# Editing a nanobody against a Vibrionales DUF4376 protein

The target was a DUF4376 domain-containing protein from Vibrionales, possibly a single domain of it.

Target sequence: MISWPSLVKLDGDDELIYVASEQDFQAECSDMILGDDDHLIDSEGDSYSLKSHSNQLSLAKRADQYSVESVTKLIRNHEFQKAEVCLMKIHFLTIEEAIQSLAFERR

Starting nanobody, with residues numbered sequentially along the chain: QVQLVESGGGLVQAGGSLRLSCAASGFSISDDLIAWYRQAPGKEREWVAAINRNGDLTKYADSVKGRFTISRDNAKNTVYLQMNSLKPEDTAVYYCYVYDEKDYWGQGTQVTVSA

The predicted pose of the binder on its target:
């Protein structure tokens, strides 16, 4: 169903959250205050709305589909929030590759 | 058709000021990170400044920090570079850059700073 790894995008925040699995998703995100526009983006470009109920997160598939280009734009915005300024060199062939690029940050 | 057009360049004495504009057409910059680059003759294109989509985070190359200010007006679909205390080393063609489905560059505007 959900293609891991995935990203969590909080509306209005350029920092992305890398999640490697359902277990990591629940561990990272279960205590967050979530808005209606916050969503998860999987390795196939499918997006999912987030609902918190009794400290459990549920996912509902959205109609929106991400392309590798639109994920790349998110990664560039994320890297700019960090220290990176050589953004024109950030390109990816697949959505999975783009999401995996965030795995090395660990923080 | 997506297009970036730089303007405001020219010849100025050292210590002077110029204000560059980058007007976008064919798309809205309101969701885009925008950057300025420059290229002196015989040199590689180098990054100068960047601004995030809502304008609350700006970054500068060390060589221009404190002298240059990047800003944006999303309603006018335009990004600006205010250049103060100009030095001969700032002489270059200045380009604006955006990533929106692909990399876009303007055609550039020449800035020449005489001693």
């Amino acid at each position: 169903m959900i293609s891991w790894p995935s990203l969590v995008k909080l509306d209005g925040d350029d920092e992305l959250i890398y999640v490697a699995s359902e277990q990591d998703f629940q561990a990272e995100c279960s205590d967050m205050i979530l808005g209606d526009d916050d969503h998860l983006i999987d390795s196939e470009g499918d997006s999912y709305s987030l609902k918190s109920h009794s400290n459990q997160l549920s996912l509902a598939k959205r109609a929106d589909q991400y392309s590798v280009e639109s994920v790349t734009k998110l990664i560039r915005n994320h890297e700019f929030q960090k220290a990176e300024v050589c953004l024109m060199k950030i390109h990816f062939l697949t959505i999975e590759e783009a999401i995996q690029s965030l795995a090395f940050e660990r923080r | 058709q997506v297009q970036l057009v730089e303007s405001g360049g020219g010849l100025v004495q050292a210590g002077g000021s110029l204000r560059l504009s980058c007007a976008a057409s064919g798309f809205s910059i309101s969701d885009d990170l925008i950057a300025w680059y420059r290229q002196a003759p015989g040199k590689e294109r180098e990054w100068v400044a960047a601004i995030n989509r809502n304008g609350d985070l700006t970054k500068y190359a060390d060589s221009v920090k404190g002298r240059f200010t990047i800003s944006r007006d999303n309603a006018k679909n335009t990004v600006y570079l205010q250049m103060n205390s100009l030095k001969p080393e700032d002489t270059a063609v200045y380009y604006c850059y955006v990533y929106d489905e692909k990399d876009y560059w303007g055609q550039g505007t020449q800035v020449t700073v005489s001693a």

Every structure and binding effect described here was predicted by computation, and none was measured.

1. Ala50Val, in the binder's CDR2, scored far below the starting design. Ala50 had rested against Phe80, a helix residue of the target, and with valine the complex could no longer be modelled with confidence. Valine adds only two methyl groups, but it branches close to the backbone, where a clash is hard to relieve. The fit against the target's ring probably left no spare room.

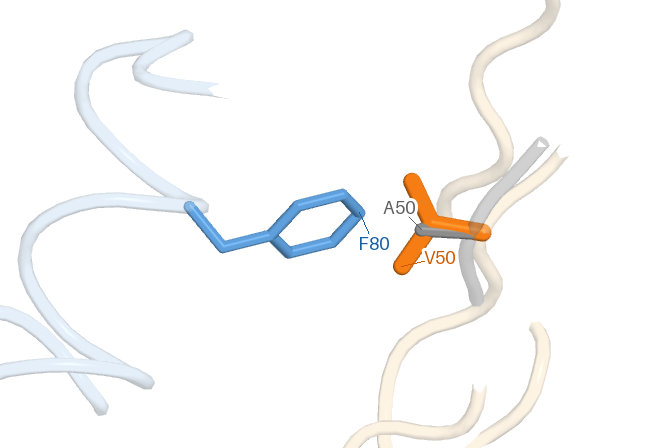
Ala50Val is shown beside the target's Phe80, with the old side chain gray, the new one orange and target residues blue. These views use one predicted model apiece and draw its polar contacts as dashes; the text follows the consensus of the predictions, so the two can differ.

2. Tyr97Phe/Tyr99Phe, both in CDR3, increased predicted affinity, and this variant became the running best. Position 97 gave up a hydrogen bond to the target's Arg76 but stayed against Met88. Position 99 kept its contact with Arg76 while trading the target's Thr72 and Lys73 for Leu87 and Met88. The binder's Glu101 also settled against the target's Glu69 and Ser70. Phenylalanine is tyrosine without the hydroxyl, so the rings may have been better suited to the nonpolar leucine and methionine. Neither edit was tested alone, and the gain belonged to the pair.

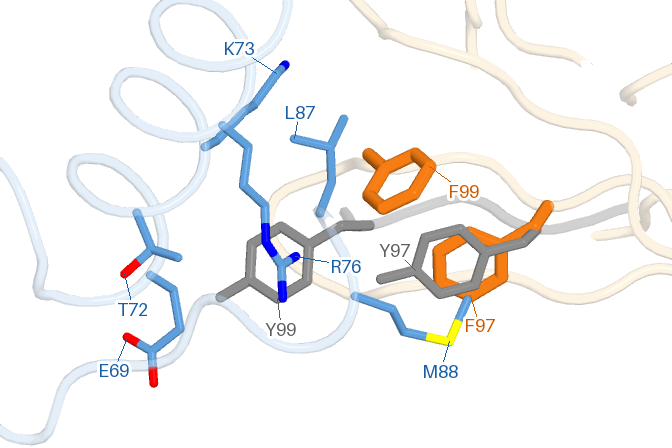
Tyr97Phe/Tyr99Phe is shown with the target's Glu69, Thr72, Lys73, Arg76, Leu87 and Met88.

3. Ala50Trp brought a large predicted loss against the running best. The alanine's contact with the target's Phe80 gave way to a complex with no reliable arrangement. Two aromatic rings can stack well, but only where there is space for both. Together with the valine result, this suggested that the binder needed a very small side chain here to let the target come close.

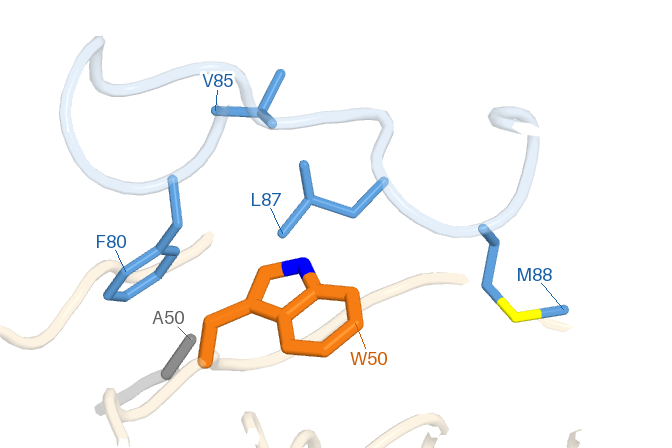
Ala50Trp is shown with the target's Phe80, Val85, Leu87 and Met88.

4. Leu57Ser, in CDR2, ranked far lower than the running best. Leucine had lain against the target's Phe80 and Gln81, whereas the short, polar serine only grazed Phe80. The nearby binder residue Lys59 also lost its hydrogen bonds to the target backbone at Phe80 and Lys82, along with its contact with Val85. Leucine therefore seemed both to cover the target's ring and to hold this part of the binder in position.

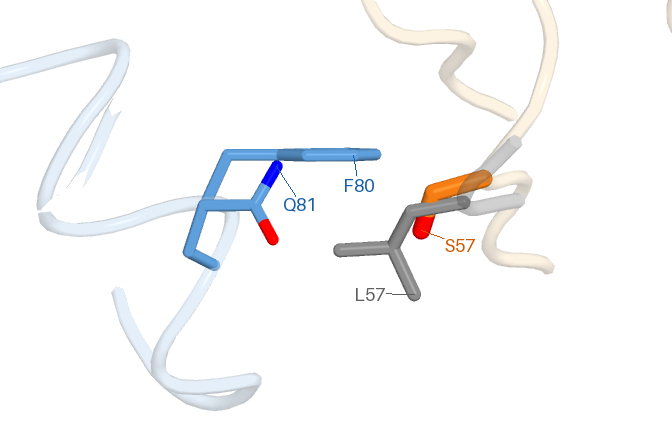
Leu57Ser is shown with the target's Phe80 and Gln81.

5. With Asp32Glu/Phe99Asn, in CDR1 and CDR3, predicted affinity decreased sharply. Glu32 preserved the salt bridge to the target's Lys73, although the binder's Asp31 lost its own. Asn99 touched the target's Lys73 and Arg76 but no longer reached Leu87 or Met88, and the binder's Glu101 left the target's Glu69. New framework contacts, from Tyr37 to the target's Cys86 and from Trp47 to the backbone of its Val85, did not compensate. Either the loss of nonpolar cover at 99 or the longer acid at 32 could have been responsible.

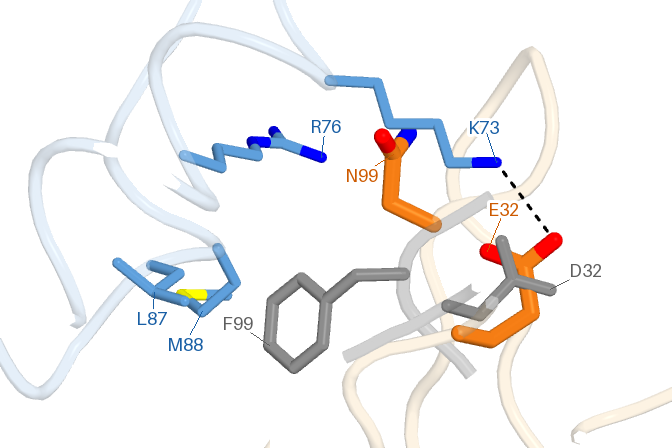
Asp32Glu/Phe99Asn is shown with the target's Lys73, Arg76, Leu87 and Met88.

6. Asn52Gln, in CDR2, left predicted affinity essentially unchanged and was not carried forward. Like asparagine, glutamine lay against the target's Phe80, and its extra length let it form hydrogen bonds to the target's Asp14 and Gln81. Meanwhile, the binder's Lys59 lost its bond to the target backbone at Lys82. These effects may have cancelled. New hydrogen bonds also often yield little, because both partners must first give up bonds to water.

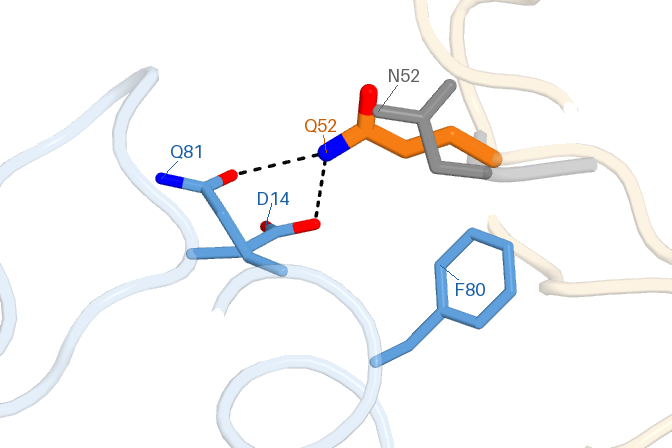
Asn52Gln is shown with the target's Asp14, Phe80 and Gln81.

7. Arg53Tyr, also in CDR2, scored well below the running best, a large drop. Arginine had formed a salt bridge with Asp14 in a target loop, while sitting near the like charge of the target's Lys9. Tyrosine touched Asp14 and hydrogen-bonded to it, but offered no opposite charge. Elsewhere, the binder's Asp31 lost its salt bridge to the target's Lys73, and Lys59 lost its bond to the target backbone at Lys82. Pairing with Asp14 was apparently worth more than relief from Lys9.

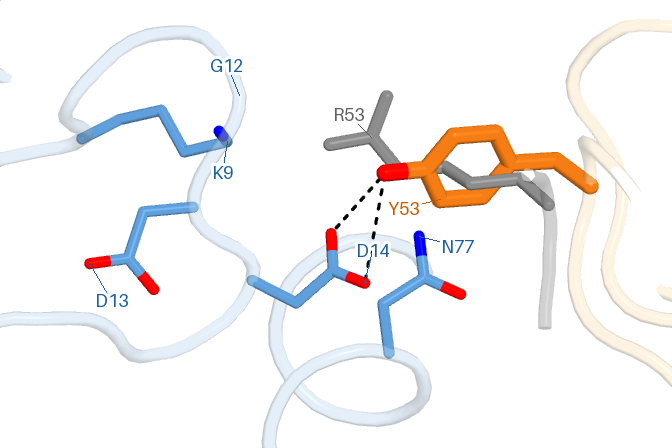
Arg53Tyr is shown with the target's Lys9, Gly12, Asp13, Asp14 and Asn77.

8. Asp103Gly, in CDR3, ranked about level with the running best, which stayed in place. Aspartate had formed a salt bridge with the target's Arg76, and glycine made no lasting contact with the target. A salt bridge from the binder's Asp100 to the target's Lys73 disappeared too. These charge pairs evidently contributed little overall, perhaps because their attraction only just repaid the cost of drawing the charges out of water.

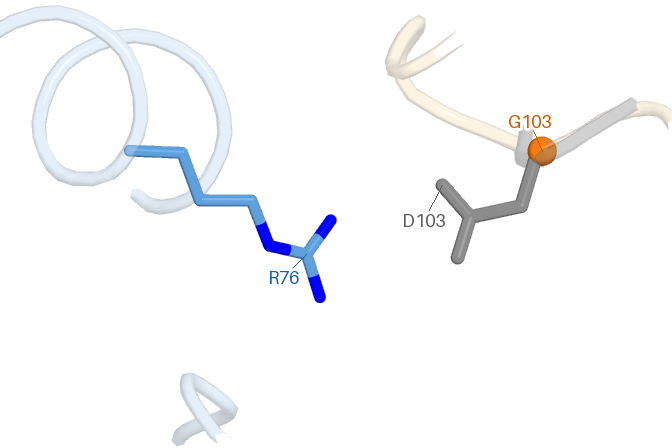
Asp103Gly is shown with the target's Arg76.

9. Arg53Leu produced a predicted loss. In place of arginine's salt bridge to the target's Asp14, leucine only brushed Asp14 and Asn77, polar residues with little to offer a hydrocarbon side chain. The binder's Asp31 again lost its salt bridge to the target's Lys73, and Lys59 lost its hold on the target's Lys82 backbone and Val85. The missing positive charge was a likely cause, although the contacts did not explain why leucine cost less than tyrosine.

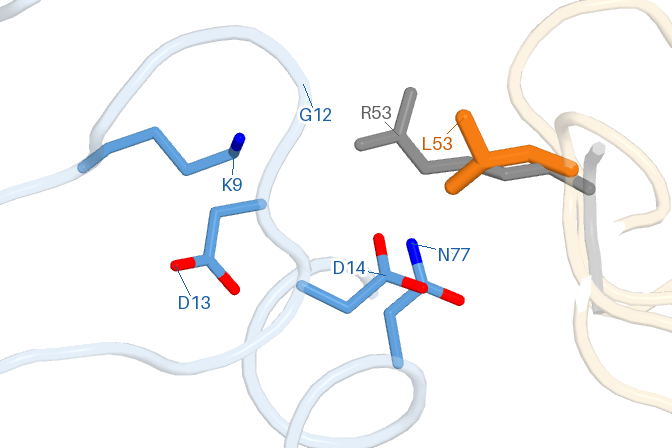
Arg53Leu is shown with the target's Lys9, Gly12, Asp13, Asp14 and Asn77.

10. Leu33Tyr, in CDR1, ranked far lower than the running best. Leucine had fitted against the target's Phe80 and Leu87, while the tyrosine variant yielded no dependable model of the complex. Tyrosine is longer and more rigid, and it ends in a hydroxyl that needs a partner. It may have been too bulky or too polar for this nonpolar part of the interface.

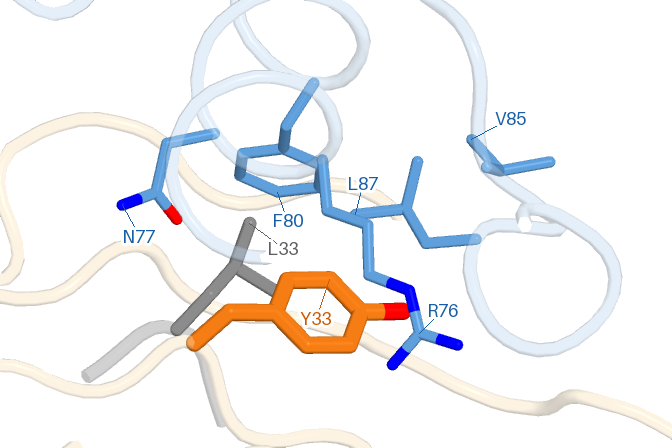
Leu33Tyr is shown with the target's Arg76, Asn77, Phe80, Val85 and Leu87.

11. Predicted affinity decreased with Asp32Gln, in CDR1. The salt bridge to the target's Lys73 became a hydrogen bond from a neutral amide, and the neighboring binder residue Asp31 lost its backbone hydrogen bond to the same lysine. Losing the negative charge was a plausible cause. Glutamine is also longer than aspartate, however, as was the glutamate in variant 5, so length may have mattered as well.

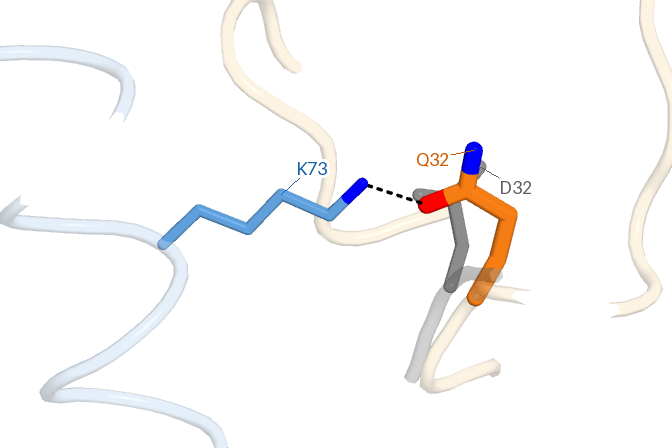
Asp32Gln is shown with the target's Lys73.

12. Lys59Tyr, in CDR2, scored above the running best and replaced it. Lysine had hydrogen-bonded to the target backbone at Phe80 and Lys82 and had touched Phe80 and Val85. Tyrosine bonded to the backbone at Phe80 and Ala83, kept the contacts with Phe80 and Val85, and also lay against Ala83. The binder's Leu33 gained contact with the target's Arg76 and Asn77 while losing Leu87. Tyrosine probably suited this spot, where a target helix gave way to a loop, because its ring could cover nonpolar groups while it still bonded to the backbone, all without burying a charge.

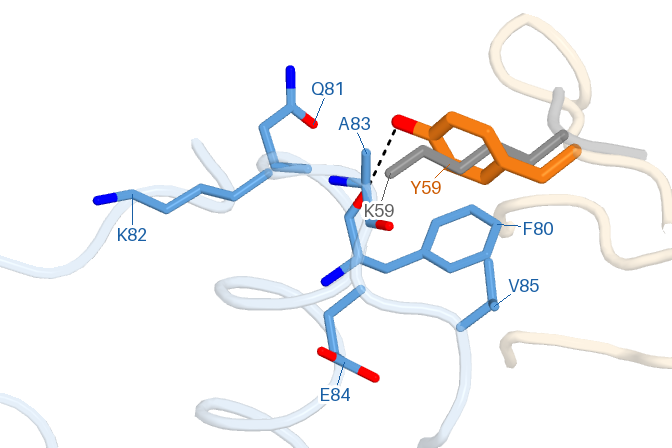
Lys59Tyr is shown with the target's Phe80, Gln81, Lys82, Ala83, Glu84 and Val85.

13. Leu57Gly led to a large predicted loss against the new running best. It removed the side chain that had met the target's Phe80 and Gln81, and the binder could no longer be placed with confidence. Glycine also makes a backbone more flexible. Since serine had fared poorly too, the simplest reading was that position 57 needed nonpolar bulk, even with tyrosine now at 59.

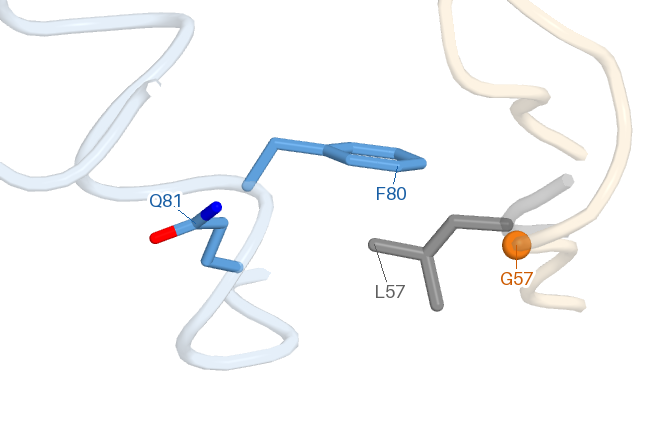
Leu57Gly is shown with the target's Phe80 and Gln81.

14. Phe99Met/Glu101Asp, both in CDR3, scored far below the running best. Methionine kept contact with the target's Arg76 and Leu87 but missed Met88. The shorter Asp101 made only faint contact with the target's Glu69, where glutamate had met both Glu69 and Ser70. The binder's Tyr59 also lost its bond to the target backbone at Ala83. As in variant 5, replacing Phe99 coincided with a large loss, which hinted that the ring mattered, but each time a second edit could have contributed.

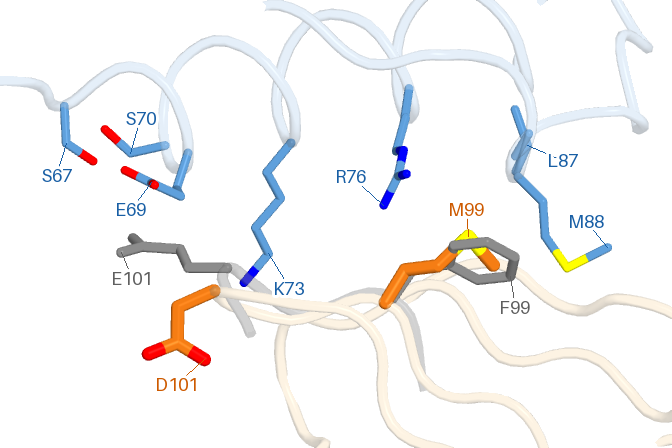
Phe99Met/Glu101Asp is shown with the target's Ser67, Glu69, Ser70, Lys73, Arg76, Leu87 and Met88.

15. Asp103Leu gave a predicted gain, and the variant became the running best. The salt bridge to the target's Arg76 was replaced by no more than a light touch on that residue, so the contacts did not explain the improvement. Removing the charge was unlikely to be the whole reason, since glycine had made little difference in an earlier background. Leucine may have steadied CDR3 or been more comfortable beside the hydrocarbon part of the arginine.

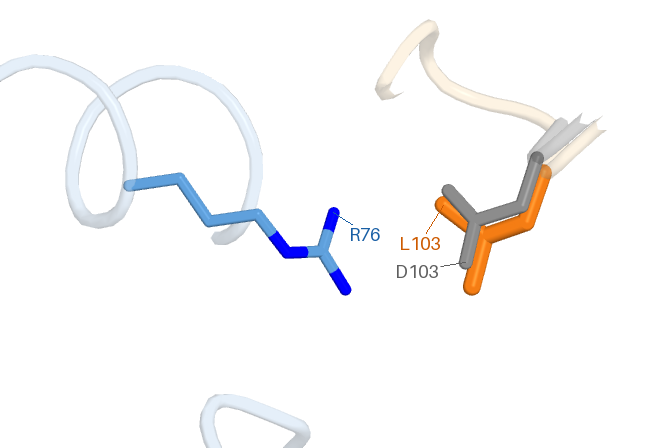
Asp103Leu is shown with the target's Arg76.

16. Arg53Val ranked lower than the running best. Valine made no contact with the target's Asp14 and only skimmed Asn77. The binder's Leu57 gained a contact with the target's Gln81, but Asp31 once more lost its salt bridge to the target's Lys73. Tyrosine, leucine and valine at 53 had all disturbed that bridge in CDR1, suggesting that Arg53 helped to position the binder beyond its own loop.

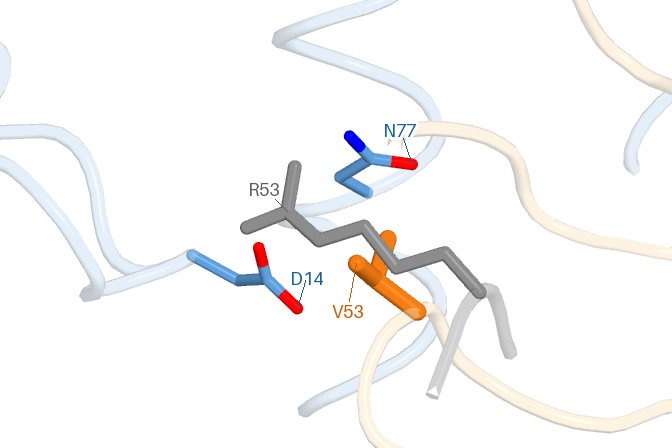
Arg53Val is shown with the target's Asp14 and Asn77.

17. For Arg53Gly/Leu103Phe, predicted affinity decreased, and the running best was kept. Glycine gave up the salt bridge to the target's Asp14 and had no stable contact of its own. Phe103 reached further than leucine, lying against the target's Arg76 and Met88, but the binder's Phe99 lost its contact with Arg76. The binder's Leu57 gained the target's Gln81, while Asp31 lost its backbone hydrogen bond to the target's Lys73. The outcome matched the other replacements of Arg53 in direction, leaving the effect of Phe103 alone unknown.

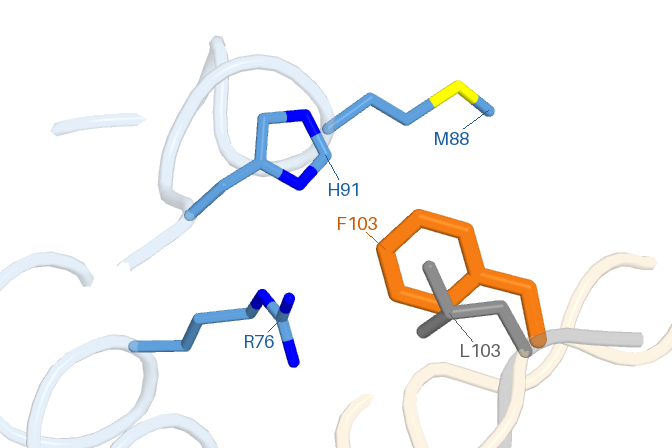
Leu103Phe is shown with the target's Arg76, Met88 and His91.

The best design overall was variant 15, carrying Lys59Tyr/Tyr97Phe/Tyr99Phe/Asp103Leu. It showed a large predicted gain over the starting nanobody, and its interface was modelled with confidence.

Final sequence: QVQLVESGGGLVQAGGSLRLSCAASGFSISDDLIAWYRQAPGKEREWVAAINRNGDLTYYADSVKGRFTISRDNAKNTVYLQMNSLKPEDTAVYYCFVFDEKLYWGQGTQVTVSA

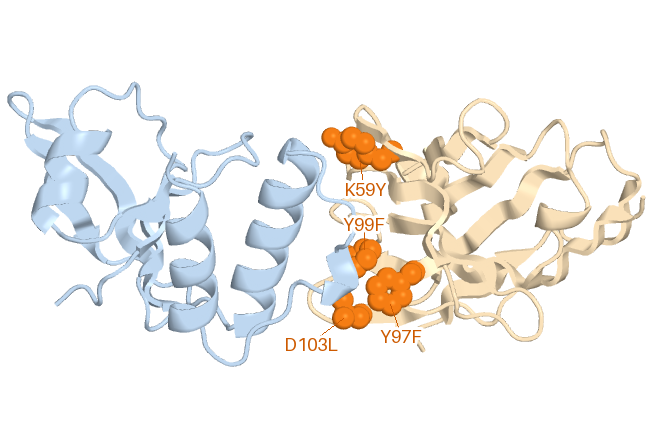
The whole final complex is shown with the target pale blue, the binder pale orange and the side chains that differ from the start as orange spheres.

The predictions favored a close, largely nonpolar fit around the target's Phe80, Val85, Leu87 and Met88. Around Phe80, the binder did best with leucine at 33 and 57, a small alanine at 50, and a tyrosine at 59 that also bonded to the target backbone. Position 52 accepted either asparagine or glutamine. Phenylalanines at 97 and 99, favored as a pair, covered the target's Met88, with Phe99 also reaching Arg76 and Leu87. The framework residues Tyr37, Trp47 and Trp105, which were never edited, completed the contacts with the target's Val85 and Met88.

Among the charged positions, the predictions favored the binder's Arg53 opposite the target's Asp14, and Asp32 opposite the target's Lys73, which Asp31 and Asp100 also engaged. The salt bridge from position 103 to the target's Arg76 was dispensable, and leucine was preferred there. The edits to avoid, by these predictions, were enlarging Ala50, putting tyrosine at 33, shrinking Leu57, and removing the charge at 32 or 53. Replacing Phe99 also looked risky, although it was only tested alongside other edits.